The target is a 2Fe-2S ferredoxin-type domain-containing protein from Alphaproteobacteria.

Target sequence: MVWIEFVTPSGDVRRVEASEGESLMQAAVRHQVEGIEAACGGSMSCGTCHAWISEPWSAALPQPEEGERSILDFGVHIRPQSRLTCQIQVSAALDGARIEVPPSQS

Starting nanobody, numbered sequentially along the chain: QVQLQESGGGLVQAGGSLRLSCAASGSSFEIVAAGWYRQAPGKQRELVAAINSLEYTIYANSVKGRFTISRDNAANTVYLQMNSLKPEDTAVYYCNVHVRRGYGPTDEYWGQGTQVTVSS

In silico complex, binder last:
Amino acid sequence: MVWIEFVTPSGDVRRVEASEGESLMQAAVRHQVEGIEAACGGSMSCGTCHAWISEPWSAALPQPEEGERSILDFGVHIRPQSRLTCQIQVSAALDGARIEVPPSQS
Amino acid sequence: QVQLQESGGGLVQAGGSLRLSCAASGSSFEIVAAGWYRQAPGKQRELVAAINSLEYTIYANSVKGRFTISRDNAANTVYLQMNSLKPEDTAVYYCNVHVRRGYGPTDEYWGQGTQVTVSS
């Protein structure tokens, strides 16, 4: 099990238990983390699972692929640490990670 | 609060080694993640190495194979072993820790920095 710390748009901190192998989006949705909309259910067609991955955990992730990058390019609140959480698999490398949810997805 | 004491920096010839230490002290806490960053004059601070509570490690490409990060949880201390040092490793090195107390949110702390100078 891996522990993830989501910081919601309201500033609340949600510490959730995530399973290795599920996506970061799935963990957020299952625990009802505010601000992760996941409108397309993780199919990478909508961009509503956007979050900012704090260092040092962002450096543990593979670079976003072209498709993810393209969707992020049209998003709001985009930062260098922006990722689509549906594209991030929970692993032991993410234990203790701080994940910040942007104020809006659109 | 958590206090960080960095040590181990200094002047060394190219090819030499240094070991940086970052000792965390304070009220009961757990280090969730820690790392070393460096900043050379006129450059942005960059991540050098990081380690989480499960001892997964991350290294900048420029230091892979030469630097090793480790932690001693009993001493609340994080180490950076730097081997095969090059002049381009010259920078101020900063310890960074993320700590948790009980069920509270994590807090981030930074060391004051320690100078590492590698002469050719």

Every structure and every effect on binding described here is computed, and none is measured.

## Design 1: Leu54Lys

Q: Leu54, in the nanobody's CDR2, rests against the target's Ala92 and Asp95. What does Leu54Lys do to the interaction?

A: It is predicted to tighten it, and this design becomes the baseline. Lysine touches the same two residues. Its positive charge probably suits the acidic Asp95 better than leucine's hydrocarbon does, although no salt bridge appears.

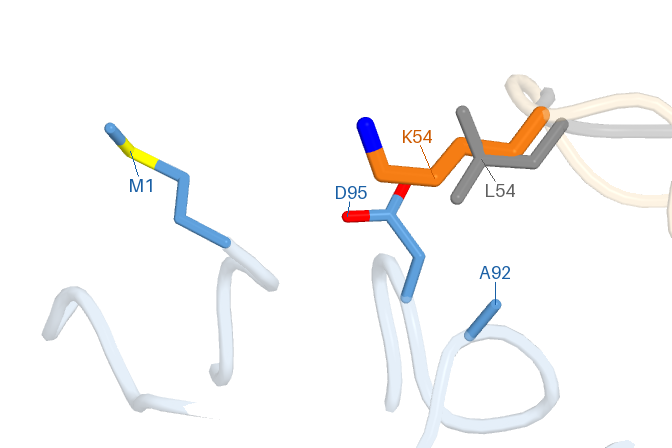
Leu54Lys, with the old side chain in gray, the new one in orange, and the target's Met1, Ala92 and Asp95 in blue. Here and below, any dashes link polar atoms that lie close in one sampled model; some don't hold up in repeat predictions, and the text doesn't count them.

## Design 2: Ala33Ile

Q: Ala33 in CDR1 touches the target's Trp57. Is binding gained or reduced with Ala33Ile?

A: Neither; predicted binding is about the same, so the baseline stays. Isoleucine reaches the target's Pro56 as well as Trp57, but framework Tyr37 loses its hydrogen bond to the target's Glu55. The two changes may cancel.

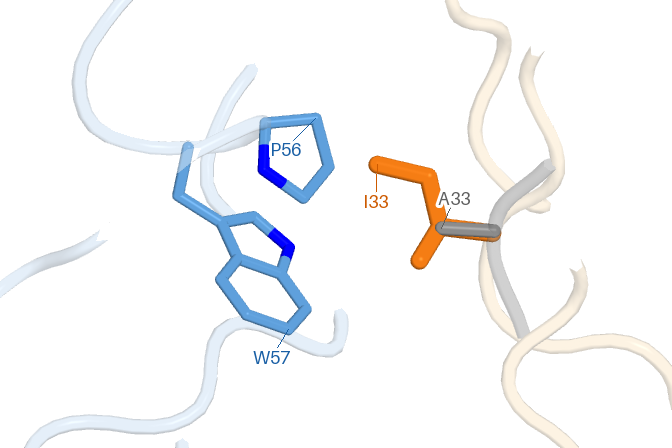
Ala33Ile beside the target's Pro56 and Trp57.

## Design 3: Lys54Val

Q: Back in CDR2, Lys54 lies against the target's Ala92 and Asp95. Should we expect Lys54Val to enhance affinity or reduce it?

A: The expected effect is a sharp reduction, and lysine stays. No reliable binding pose emerges, so there are no new contacts to inspect. Valine is uncharged and shorter than both lysine and leucine, which suggests that reach matters here along with charge.

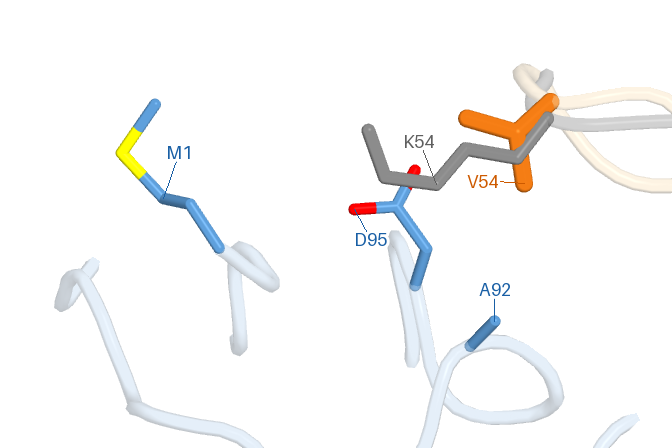
Lys54Val with the target's Met1, Ala92 and Asp95.

## Design 4: Arg100Lys

Q: Arg100 in CDR3 presses against the target's Arg15, putting two positive charges close together. Is Arg100Lys harmful or helpful to the complex?

A: It is modelled as roughly neutral and is not kept. Lysine only grazes Arg15, while the backbone of the nanobody's Gly104 gains a hydrogen bond to that residue. The mutation retains the positive charge and gives up packing, which may be why there is no net benefit.

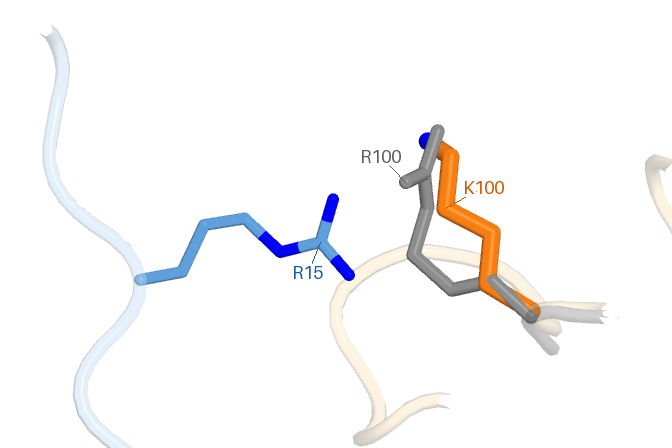
Arg100Lys next to the target's Arg15.

## Design 5: Ile58Leu

Q: Ile58 in CDR2 sits on the target's helical Ala59 and Ala60. Would dropping Ile58Leu from the panel mean missing a better binder?

A: No; predicted binding declines, and isoleucine stays. Leucine meets the same two alanines, so the contacts do not explain the loss. Perhaps isoleucine's branch near the backbone fits this surface more closely.

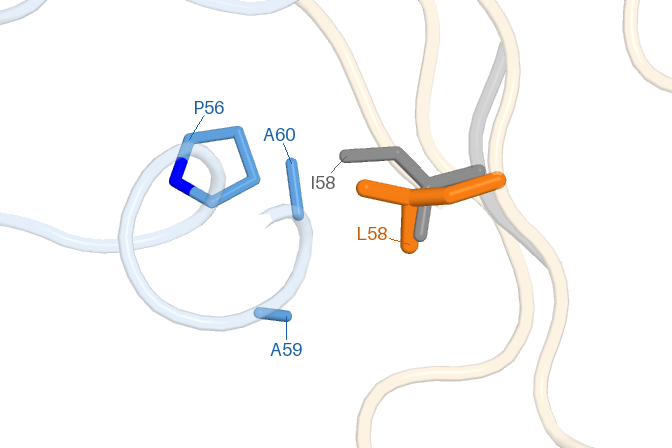
Ile58Leu with the target's Pro56, Ala59 and Ala60.

## Design 6: Tyr56Leu + Ile58Leu + Thr106Val

Q: In CDR2, Tyr56 touches the target's Ala93, and Ile58 its Ala59 and Ala60. In CDR3, Thr106 hydrogen-bonds to the target's Glu5 and Arg98 through both backbone and side chain. What does Tyr56Leu + Ile58Leu + Thr106Val do to the interaction?

A: It loosens it greatly in the prediction, leaving no dependable pose, and the baseline stands. Ile58Leu is already unfavorable alone. The other mutations remove an aromatic ring and replace a hydrogen-bonding hydroxyl with a methyl group. Either could add to the loss, but their shares cannot be separated.

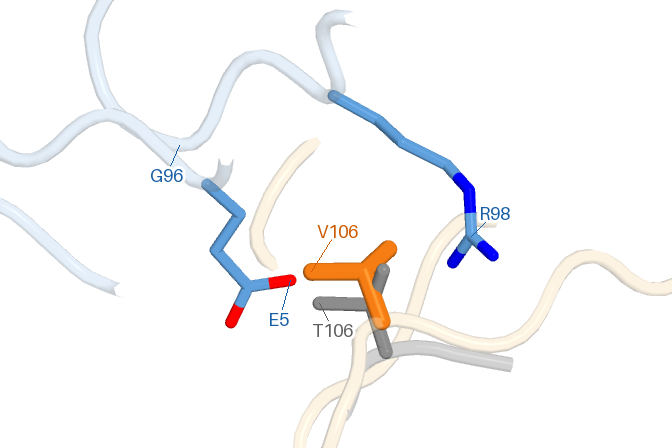
Thr106Val with the target's Glu5, Gly96 and Arg98.

## Design 7: Arg100Tyr

Q: Arg100 in CDR3 still faces the like charge of the target's Arg15. Is binding gained or reduced with Arg100Tyr?

A: Predicted binding is gained, and Tyr100 joins Lys54 in the baseline. Tyrosine keeps the contact with Arg15 without the repulsion, and aromatic rings pair well with arginine's flat, positive tip. Since lysine brings no benefit here, removing the charge while preserving packing is the likely reason.

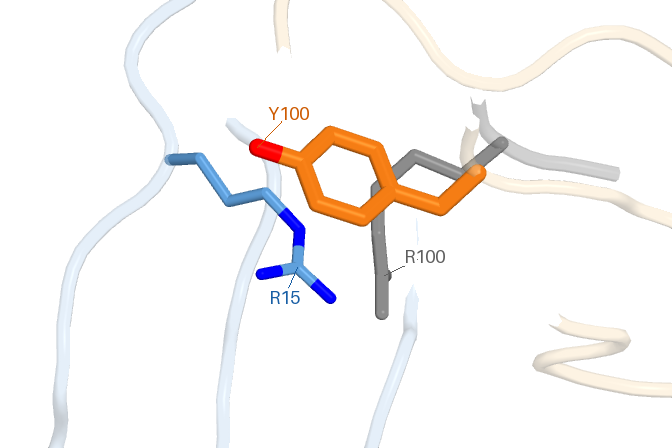
Arg100Tyr alongside the target's Arg15.

## Design 8: Ala34Ser

Q: Ala34 in CDR1 has no consistent contact with the target. Is Ala34Ser expected to raise affinity or lower it?

A: It is expected to do neither, and alanine stays. Serine makes no lasting contact either, so its added hydroxyl presumably has no partner on the target.

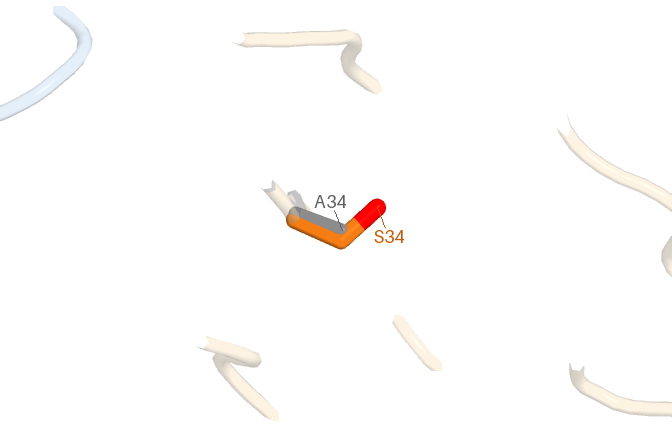
Ala34Ser, with no target residue near enough to be drawn.

## Design 9: Asp107Thr

Q: Asp107 in CDR3 follows the hydrogen-bonding Thr106 but has no stable target contact of its own. Does Asp107Thr help or harm the complex?

A: The computed effect is roughly neutral, and the baseline is unchanged. Threonine also fails to engage the target, though framework Leu47 picks up a contact with the target's Pro56. The negative charge at this position seems to matter little.

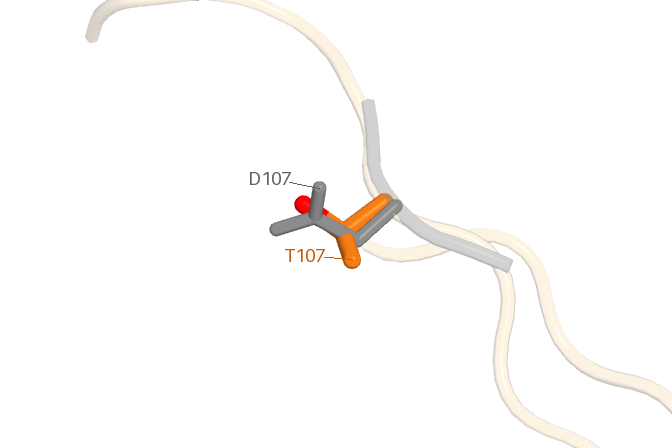
Asp107Thr, with no target residue close enough to show.

## Design 10: Ser53Arg

Q: Ser53 in CDR2 hydrogen-bonds to the target's Asp95. If Ser53Arg were left out, would we miss a better binder?

A: No, it is predicted to bind about the same, so serine stays. Arginine forms a salt bridge with Asp95. The nanobody's Lys54 also gains a hydrogen bond to the backbone of the target's Met1, and its Leu47 meets the target's Pro56. The cost of immobilizing a long, charged side chain and stripping away its water may offset these additions.

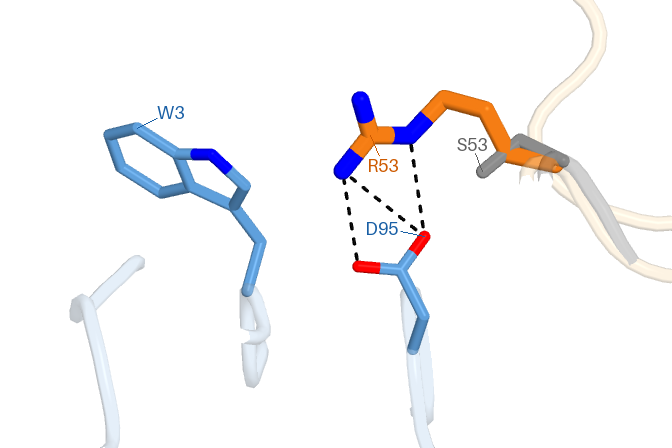
Ser53Arg with the target's Trp3 and Asp95.

## Design 11: Val32Ala + Lys54Val + Thr106Ser

Q: Val32 in CDR1 brushes the target's Asp95 and Gly96, Lys54 in CDR2 leans on that aspartate, and Thr106 in CDR3 bonds to the target's Glu5 and Arg98. How does Val32Ala + Lys54Val + Thr106Ser affect the interaction?

A: The modelled interaction is far looser, with no trustworthy pose, and none of the three is carried forward. Lys54Val causes a large loss by itself and could account for this one, so we learn little about its companions.

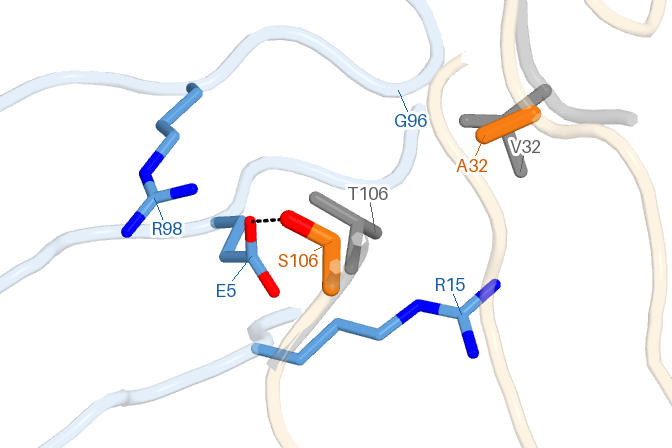
Thr106Ser and Val32Ala with the target's Glu5, Arg15, Gly96 and Arg98.

## Design 12: Tyr56His

Q: Tyr56 in CDR2 lies on the target's Ala93. Does binding rise or fall with Tyr56His?

A: Neither, by the prediction, and tyrosine remains. Histidine keeps the Ala93 contact, and framework Leu47 again reaches the target's Pro56. A smaller ring appears sufficient to cover an alanine.

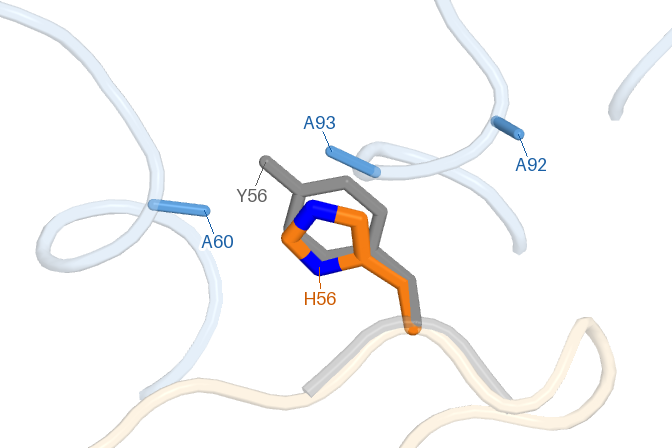
Tyr56His with the target's Ala60, Ala92 and Ala93.

## Design 13: Tyr56Phe + Ile58Ala + Pro105Val

Q: In CDR2, Tyr56 covers the target's Ala93, and Ile58 its Ala59 and Ala60. Pro105 in CDR3 touches the target's Val13. Is Tyr56Phe + Ile58Ala + Pro105Val expected to enhance or reduce affinity?

A: It is expected to reduce it greatly, so the baseline holds. Yet all those contacts survive. Phe56 even adds the target's Ala92, Val105 its Glu5, and framework Leu47 its Pro56. Touching does not guarantee a good fit: alanine buries much less surface than isoleucine, and losing proline may slacken the loop. Position 58 is a suspect given Ile58Leu, but no mutation is isolated here.

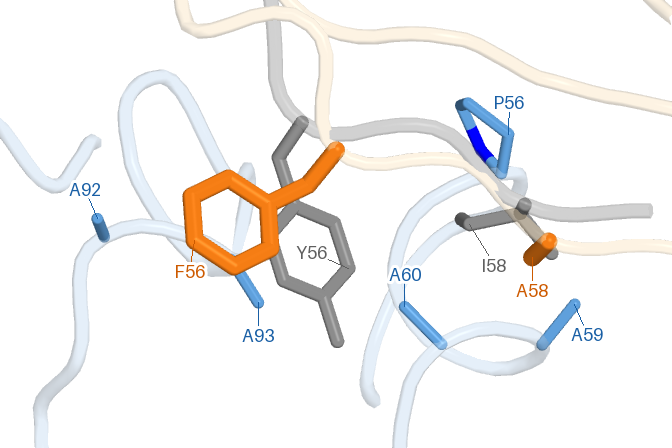
Ile58Ala and Tyr56Phe with the target's Pro56, Ala59, Ala60, Ala92 and Ala93.

## Design 14: Val32Tyr + Asn52Gln + Gly104Ser

Q: Val32 in CDR1 grazes the target's Asp95 and Gly96, and Gly104 in CDR3 skims its Glu5 and Val13. Asn52 in CDR2 hydrogen-bonds to the target's backbone at Ala92 and Ala93. Is Val32Tyr + Asn52Gln + Gly104Ser helpful or harmful?

A: It is predicted to be very harmful and is discarded. No convincing pose is found. All three residues grow, so crowding is plausible, and glutamine's extra carbon could push its amide out of register with the target's backbone. Which mutation matters most is unknown.

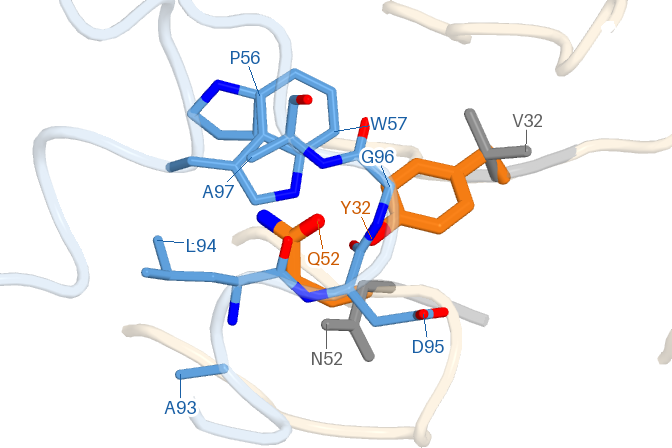
Asn52Gln and Val32Tyr, laid onto the earlier design's pose, with target residues including Trp57, Ala93, Asp95 and Gly96.

## Design 15: His98Trp

Q: His98 in CDR3 nestles against the target's Pro56 and Trp57. Would passing over His98Trp cost us a better binder?

A: Yes; it is predicted to bind better and enters the baseline. The new tryptophan keeps the contact with the target's Trp57 and trades Pro56 for the target's Arg98. Its broader ring probably serves both, offering aromatic packing to one and an electron-rich face to the other.

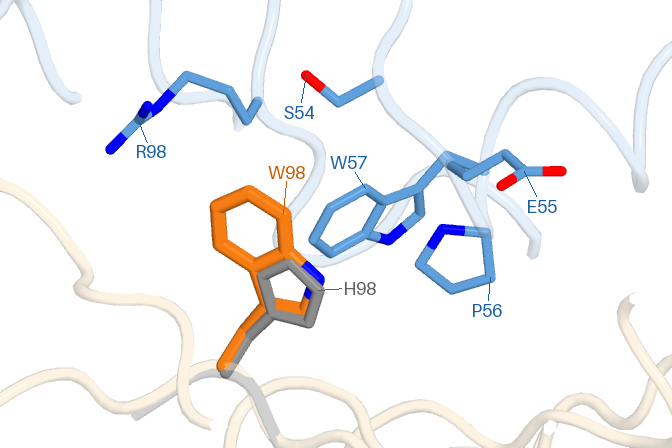
His98Trp with the target's Ser54, Glu55, Pro56, Trp57 and Arg98.

## Design 16: Thr106Ser

Q: Thr106 in CDR3 hydrogen-bonds to the target's Glu5 and Arg98 and also rests against Glu5. What does Thr106Ser alone do to the interaction?

A: Nothing notable; the computed interaction holds, and the baseline keeps threonine. Serine preserves the backbone bonding to both residues and the side-chain bond to Glu5, but loses the packing and the side-chain bond to Arg98. Threonine's methyl group seems dispensable.

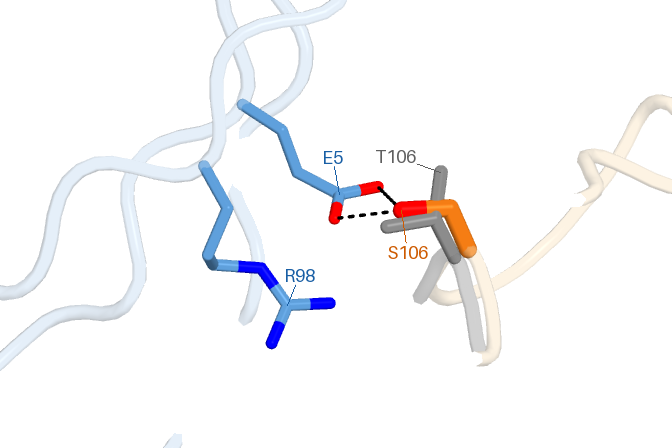
Thr106Ser beside the target's Glu5 and Arg98.

## Design 17: Ala33Thr + Val99Thr + Thr106Ser

Q: Ala33 in CDR1 touches the target's Trp57. In CDR3, Val99 has no regular target contact, while Thr106 bonds to the target's Glu5 and Arg98. Is binding gained or reduced with Ala33Thr + Val99Thr + Thr106Ser?

A: The prediction is a gain, and all three are kept. Thr33 both touches and hydrogen-bonds to Trp57, Thr99 remains unengaged, and Ser106 bonds to Glu5 and Arg98 through backbone and side chain. The nanobody's Val32 also settles onto the target's Gly96, and its Leu47 onto the target's Glu55. The new bond from Thr33, which neither alanine nor isoleucine can offer, is a plausible cause, but neither Ala33Thr nor Val99Thr is tested alone.

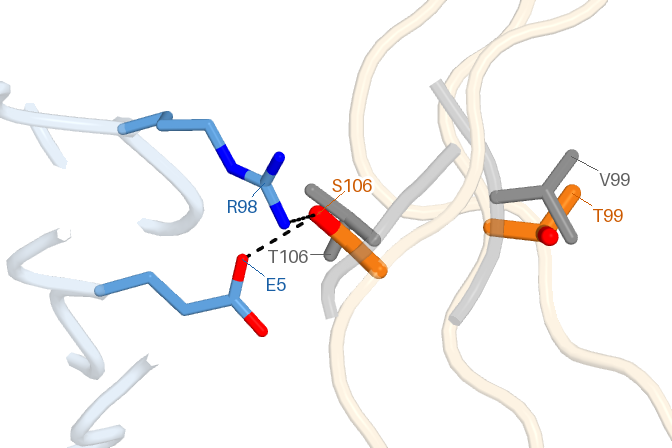
Thr106Ser and Val99Thr with the target's Glu5 and Arg98.

## What the target wants

Design 17 is the best overall, with a confidently modelled interface and far better predicted binding than the starting nanobody. It carries Ala33Thr + Leu54Lys + His98Trp + Val99Thr + Arg100Tyr + Thr106Ser.

Final sequence: QVQLQESGGGLVQAGGSLRLSCAASGSSFEIVTAGWYRQAPGKQRELVAAINSKEYTIYANSVKGRFTISRDNAANTVYLQMNSLKPEDTAVYYCNVWTYRGYGPSDEYWGQGTQVTVSS

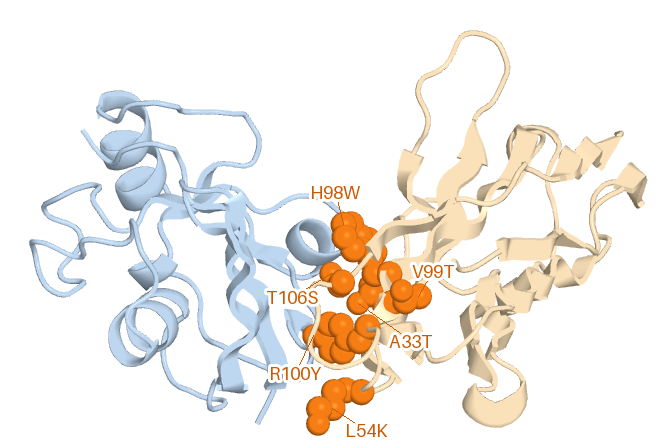
The final complex, with the target in pale blue, the nanobody in pale orange, and side chains that differ from the start as orange spheres.

The predictions favor aromatic side chains opposite the target's arginines: tryptophan at nanobody position 98, against the target's Trp57 and Arg98, and tyrosine at 100, against its Arg15. In CDR2 they favor a long, positive lysine at 54, near the target's Asp95, and isoleucine at 58, on its Ala59 and Ala60. Either tyrosine or histidine serves at 56.

Small polar residues supply much of the modelled hydrogen bonding. The nanobody's Thr33 pairs with the target's Trp57, Asn52 with its Ala92 and Ala93 backbone, Ser53 with its Asp95, and serine or threonine at 106 with its Glu5 and Arg98.

The predictions argue against valine at nanobody position 54, leucine at 58 and retaining a positive charge at 100. With less certainty, because these changes appear only in combinations, they also discourage shrinking Ile58, replacing Pro105, removing the hydroxyl at 106, and enlarging Val32, Asn52 or Gly104.